Target, Dictyostelium discoideum type-1 glutamine synthetase 1 (glnA1): PRNSLQRAIDRLKNKFGISLKGSFEEEFYLIKKGDNNNSSVASLLNSIEKLDHGTFANYHSLDCYGDILEKITNALEEQGLPIEQLLSESGSGQFEITIDYTDIMEACDRHIIVRQTINSIASYNGYIATFIPKPFDGLVGSGCHAHLSLWDTNDSNLTPDANGECGLSLVNQFFIGGLLKHSKSLTALFNTTPNSYKRLKPFYWSGCNVSWGLDNKESFIRIPSSPFSATDGCSNFEIKTIDHTSNPYLAMAGIIHAGFDGIENSIAPPPPTSLFDQSVLNNQLIPSNFEDAIQSLKENHYLCENIGNDISNAFIHVKLAENKILKELSDDDQILKLLELF

Starting binder, a 123-residue nanobody: QLQLVESGGGLVQAGGSLRLSCTASGFTYTMGWFRQGPGKEREFVASISRSGGSTYYADSVKGRFTISRDNAKNTLYLQMNSLKSEDTAVYYCAASIVYYGSHLWSEGAYDYWGKGTRVTVSS

This is the structural model for those sequences.
């Protein structure tokens, strides 16, 4: 899969002189281990609720988790991983960490190291770190959002254009057009378990609408704004649906080939949408289950061929078999099984 | 909510030293010192990460001021040496409950502020 990403990177660079930079927003829960080793979903949820007794102070989670979070950030800094920021979700035991953006291959390599480090530090300190997309029905899901930008051979950011729609250059709009065209197939690469689809629902800010827009948290593609973007355009775009069940190299290879199709064929995205104006658009949704997503990928000969037919066939075969096994488990047993993996 | 209480300000002669303290009522990530001189806008002085491993100083104080913290006491310090008349200001303690990897010299990155402590440097 890493070689498939390298071929995608080379293809985009050779044809258009464009390279991709990015970073991931890593969302995860920290669960303190109990005397019974947290052997049930109910005991896991109870462990979170015991530590997170709400007050009016939005920093309650930081008081409870400060020592472990400090150990995590120290470990990442010692490894030379430049942390952009770490946020707590108020009252939830959930956290988000973002590493500084860089060349996309390195960003994918860093993503692996970040997850391994968080898991290792948590385990050595009496915690379970989980990246499961929807570990608890009553709590917010965990995503792995990708922030991306397009760059030329002179290392100039091609994404912003103050005069463009949503502050984006025309080439970036075509890239997004390709992403939206292929969004249903890309979902199979981004969201590879039945649990993933418990997170991907309208009004959960998961990005399940096949649309894009400035600061639109319900769209597959969100364009983040800033005061500096108003004068120079918007510097990046965000894919909201990706979760930690994805292989980052395959997911990103798919993204690049989809965006390549958009640029090569000048595919304009539909008009952008606003979170507050959702009632005026009848947006399509991404697939609501893995079987429909994987079927879309199987039928997408363009993506499968460019990723590599052998790699794509193996992915499809393995993931269908894994999903069949997981779906035979109860919801709780699925979570316990996924806890071993994410 | 998180409270920050500064102390240690006072009157000192040029060339002298002072040590400011700021006690936080709870957990913080980056902490910093800002100051506002007479007729001036508030400006960044120094910041320090939770671990103490990343410190940053405004050019005007580099080499003269030292920022440090004691997390067991939830206390931030600013050791100010070789004081000059232009160091006269109200000094504010600031704290962020968001970890930022870069140094925080913008006021907007700090969530909580103290009421300030006055430092007067006489010539």

The target site comprised helical residues between N58 and E77, loop residue I83 and a strand from E84 to L87, mixing hydrophobic side chains with several acidic ones. Numbering is sequential along each chain and follows no antibody scheme.

All structures and outcomes here were computed, and none was measured in an assay. The starting nanobody could not be placed reliably on the target. It served as the first working design, the best so far, on which replacements were made.

## Design 1: Y29F/A109D

Y29F/A109D left the predicted complex as poor as before. Removing a hydroxyl in CDR1 and adding an acid late in CDR3 yielded no dependable pose, so there were no contacts to interpret. Neither replacement was kept.

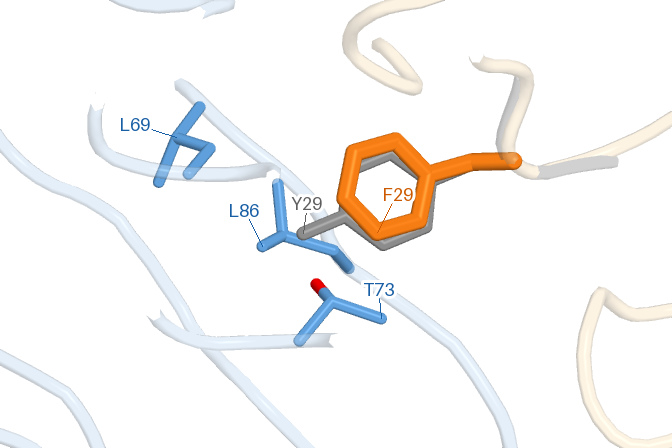
Y29F near target L69, T73 and L86, with the old binder laid onto the new pose, the old side chain gray, the new one orange and target residues blue. Dashes in these pictures mark polar contacts in a single prediction; only those that persist from model to model count as bonds in the text.

## Design 2: I97L

For I97L, the predicted binding verdict was neutral. Moving the branch point of this hydrophobic side chain at the start of CDR3 left the binder's placement unresolved, and the starting sequence stayed.

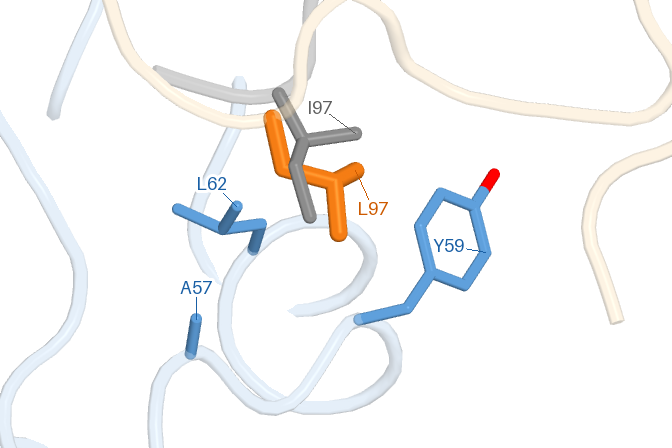
I97L beside target A57, Y59 and L62.

## Design 3: T30I/Y100T/S102R

With T30I/Y100T/S102R, the binder's modelled hold remained equally poor. CDR1 became more hydrophobic while CDR3 lost a ring and gained a positive charge, but no reliable pose emerged. All three were dropped.

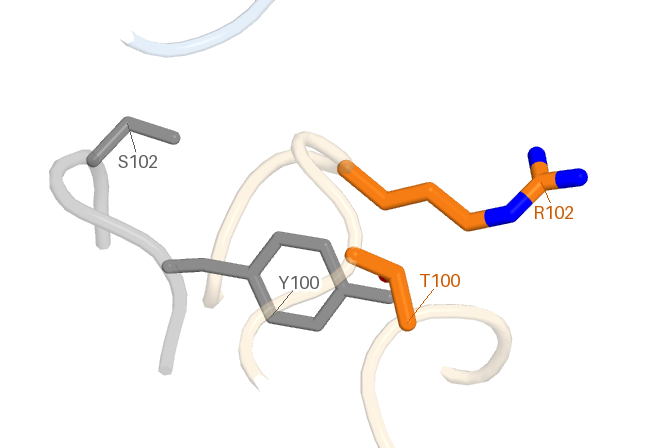
Y100T/S102R, with the old binder overlaid on the new pose and no target residue close enough to draw.

## Design 4: Y29W/I97L/A109D

Next to the working design, the Y29W/I97L/A109D variant was predicted to bind far better. A well-defined pose appeared, in which binder W29 rested against target L62, L69 and E70, and binder L97 met target Y59. Binder D109 made no consistent contact.

The broad indole of tryptophan plausibly covered the target's leucines better than a single ring could. I97L had not helped alone, which pointed toward W29, although this design did not separate the replacements. All three entered the working design.

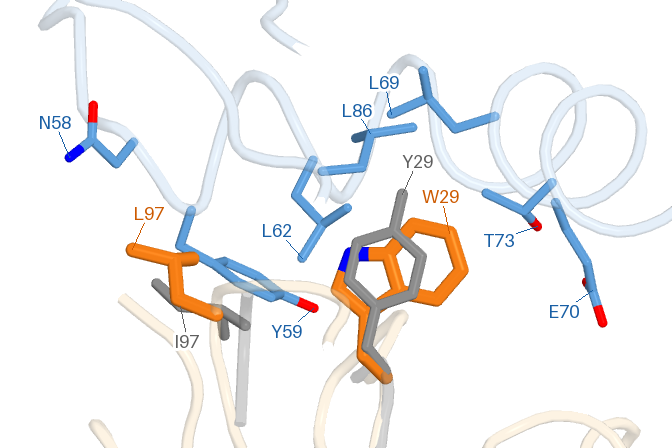
Y29W/I97L among target residues including Y59, L62, L69 and E70.

## Design 5: L97I/W105T

The L97I/W105T complex was predicted to be about as tight as that of the working design. Binder I97 kept the contact with target Y59 and also reached L62, while the backbone of binder F27 lost its hydrogen bond to target D63. These shifts may have offset each other. CDR3 position 105 had no lasting contact before or after, and the pair was not adopted.

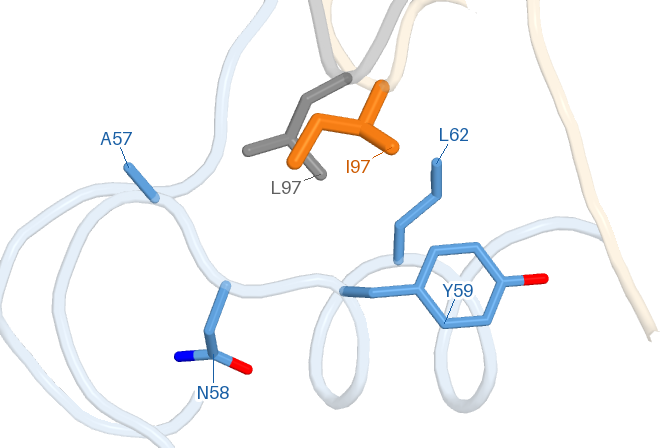
L97I with target A57, N58, Y59 and L62.

## Design 6: W29Y/L97I/S102R

W29Y/L97I/S102R greatly destabilized the modelled complex. Binder Y29 touched only target L62, giving up L69 and E70. Binder I97 added target A57 and L62 to the Y59 contact, and CDR3 position 102 found no regular partner as serine or arginine. The smaller ring at 29 seemed the likeliest cause, and the working design stood.

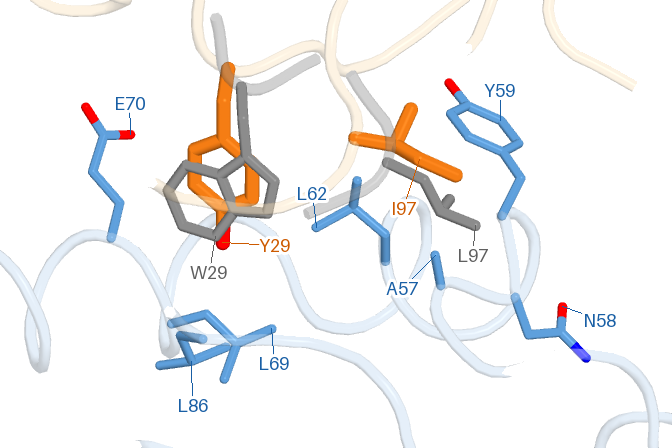
W29Y/L97I facing target residues including A57, Y59, L62, L69 and E70.

## Design 7: L97I/W105Y

For L97I/W105Y, the computed binding verdict was slightly favorable. Binder I97 again contacted both target Y59 and L62, where leucine had reached only Y59, and neither aromatic residue at binder position 105 engaged the target steadily. The extra hydrophobic contact may have helped, but it had brought no gain in design 5, so the credit remained uncertain. Both replacements were carried forward.

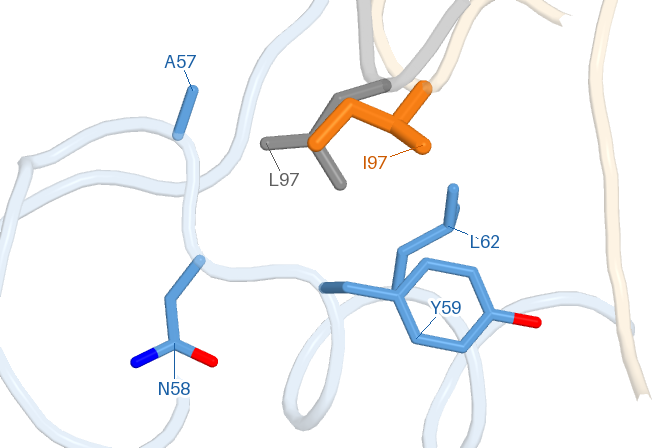
L97I alongside target A57, N58, Y59 and L62.

## Design 8: W29Y/S102R

With W29Y/S102R, the binder's predicted hold loosened sharply. Tyrosine at binder position 29 again retained target L62 but lost L69 and E70, while binder R102, like the serine before it, made no persistent contact. Position 97 was unchanged this time, strengthening the inference that this patch needed the larger ring. The variant was set aside.

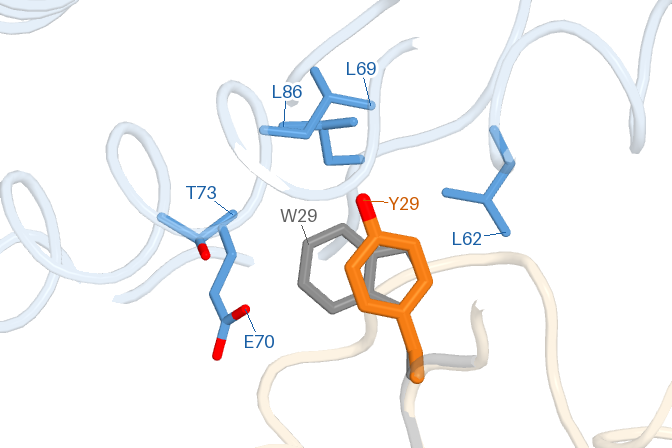
W29Y against target L62, L69, E70, T73 and L86.

## Design 9: W29Y/Y105W

Compared with the working design, the W29Y/Y105W variant was predicted to bind far worse. Binder W29 had lain against target L62, L69 and E70, whereas binder Y105 had lacked a steady partner, and with both replaced the pose became unreliable. W29Y was the common element in the large losses, now seen without S102R. This discarded variant was also simply the starting sequence plus A109D, so that acid alone did not establish a pose.

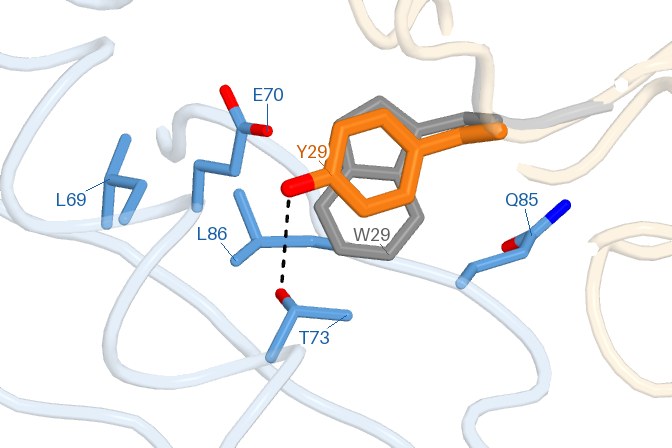
W29Y near target L69, E70, T73, Q85 and L86, with the old binder superimposed on the new pose.

## Design 10: S51K/S102R/Y105W

The S51K/S102R/Y105W complex was computed to be slightly tighter than that of the working design. In CDR2, binder S51 had made no regular contact, but the longer lysine lay against target N74 and formed a salt bridge with target E77. Binder positions 102 and 105 still lacked consistent partners. Charge pairing with the acidic helix was a plausible explanation, though K51 was not tested alone. This became the working design.

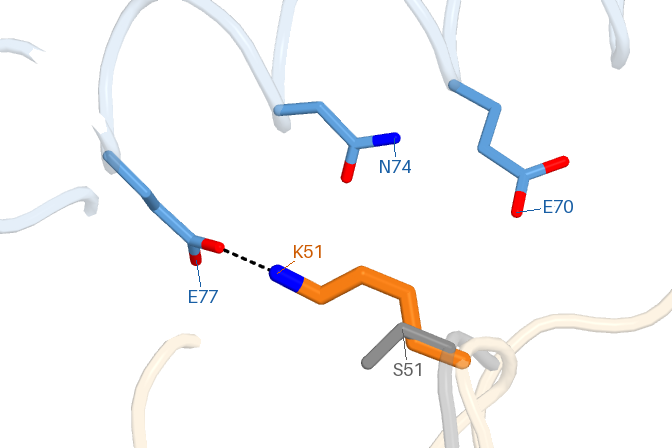
S51K beside target E70, N74 and E77.

## Design 11: S54Y

S54Y left the predicted stability of the complex essentially unchanged. Neither serine nor tyrosine at this CDR2 position held a target contact, so the added ring apparently had nothing to cover. Elsewhere, binder Q1 came to touch target F56 without evident benefit. The replacement was not kept.

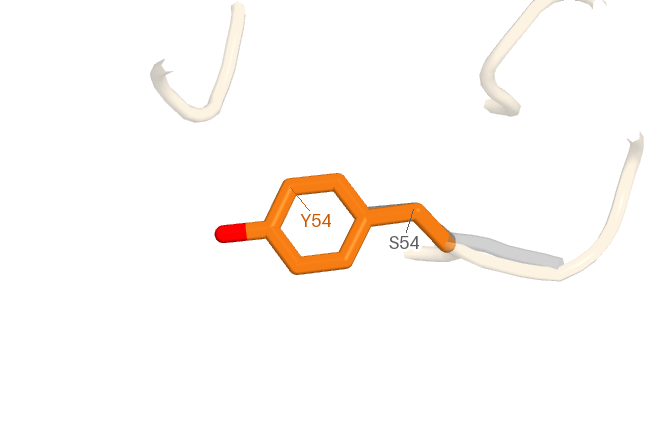
S54Y, with no target residue near enough to show.

## Design 12: K51S/H103Y/W105T

For K51S/H103Y/W105T, the modelled binding verdict was roughly neutral. Serine at binder position 51 gave up the contact with target N74 and the salt bridge to E77, while CDR3 positions 103 and 105 had no stable contacts in either form. The contacts did not explain why this loss was tolerated, though exposed salt bridges often contribute little because water competes for both charges. The working design stayed.

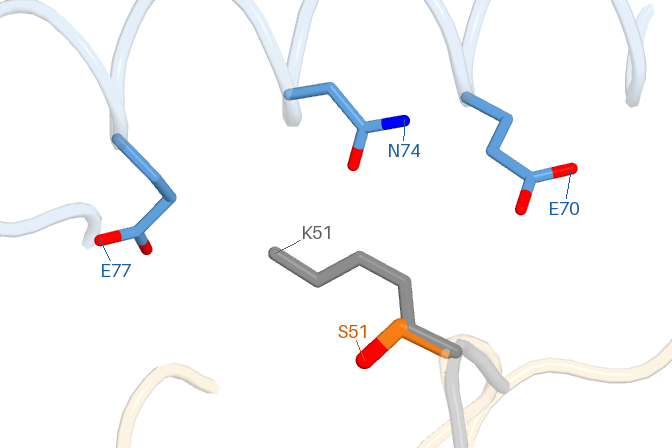
K51S with target E70, N74 and E77.

## Design 13: S54Y/W105Y

With S54Y/W105Y, the binder's expected hold was about the same. Neither position engaged the target consistently before or after. Elsewhere, binder Q1 gained a hydrogen bond to target D52 and binder I97 reached target A57, while binder G101 lost its backbone hydrogen bond with target I83. These changes may have balanced out, and neither tyrosine was retained.

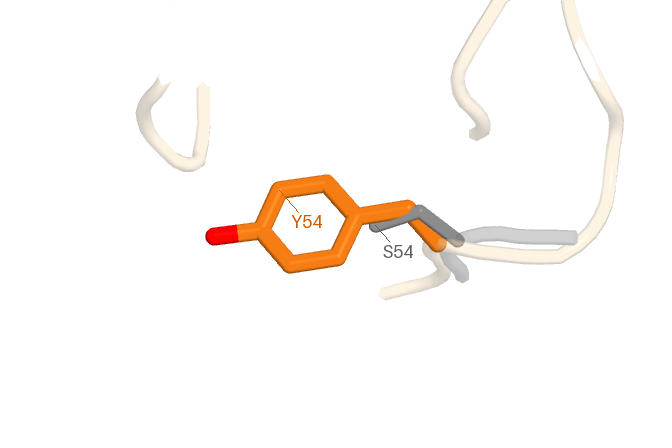
S54Y, with no target residue within drawing range.

## Design 14: K51S/I97L

Next to the working design, the K51S/I97L variant was predicted to bind about equally well. Binder position 51 again lost target N74 and E77, and binder L97 touched only target Y59, where isoleucine had also met N58 and L62. Those extra contacts therefore seemed dispensable. The variant was not adopted.

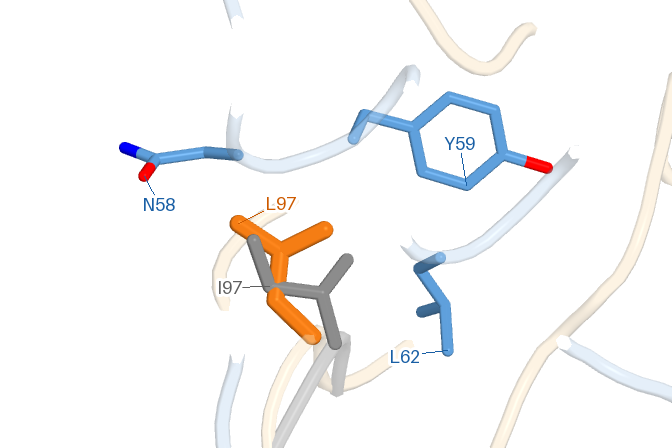
I97L next to target N58, Y59 and L62.

## The resulting binder and the target's preferences

The best overall was design 10, which differed from the start by Y29W/S51K/S102R/A109D and was predicted to bind far better, with a confidently modelled interface.

Its sequence: QLQLVESGGGLVQAGGSLRLSCTASGFTWTMGWFRQGPGKEREFVASISRKGGSTYYADSVKGRFTISRDNAKNTLYLQMNSLKSEDTAVYYCAASIVYYGRHLWSEGDYDYWGKGTRVTVSS

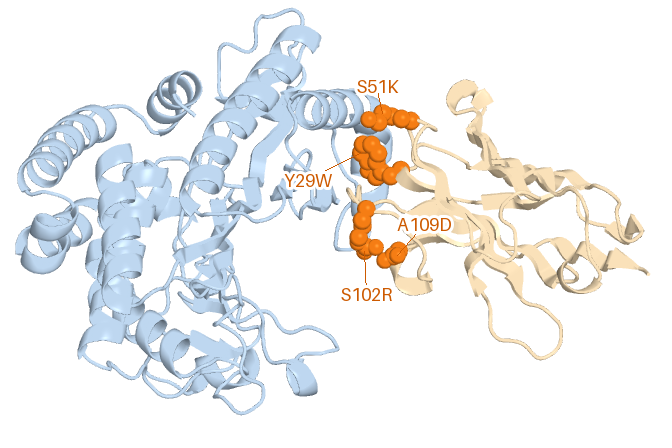
The whole final complex, with the target pale blue, the binder pale orange and side chains that differ from the start as orange spheres.

Much of the interface came from residues present at the start. Binder Y99 contacted target T73, I83 and L86, hydrogen-bonded to E77 and paired backbones with L86. Binder G101 made backbone hydrogen bonds with target I83 and E84, while binder V98 and Y100 lay against target L87 and Q85, respectively. On the helical side, binder F27 touched target L62 and G66 and bonded through its backbone to Y59 and D63. Binder L2 met target Y59, and binder R50 formed a salt bridge with target E70. None of these was varied in a reliably placed design, so their individual importance remained untested.

Above all, the predictions favored tryptophan at binder position 29, spanning target L62, L69 and E70. They accepted either isoleucine or leucine at binder position 97 against target Y59, and lysine at binder position 51 offered at most a small benefit opposite target E77. Binder positions 54, 102, 103, 105 and 109 made no steady contacts and showed no clear preference. The change to avoid was shrinking W29: every design that returned it to tyrosine was predicted to bind far worse, and the one with phenylalanine did not improve on the start.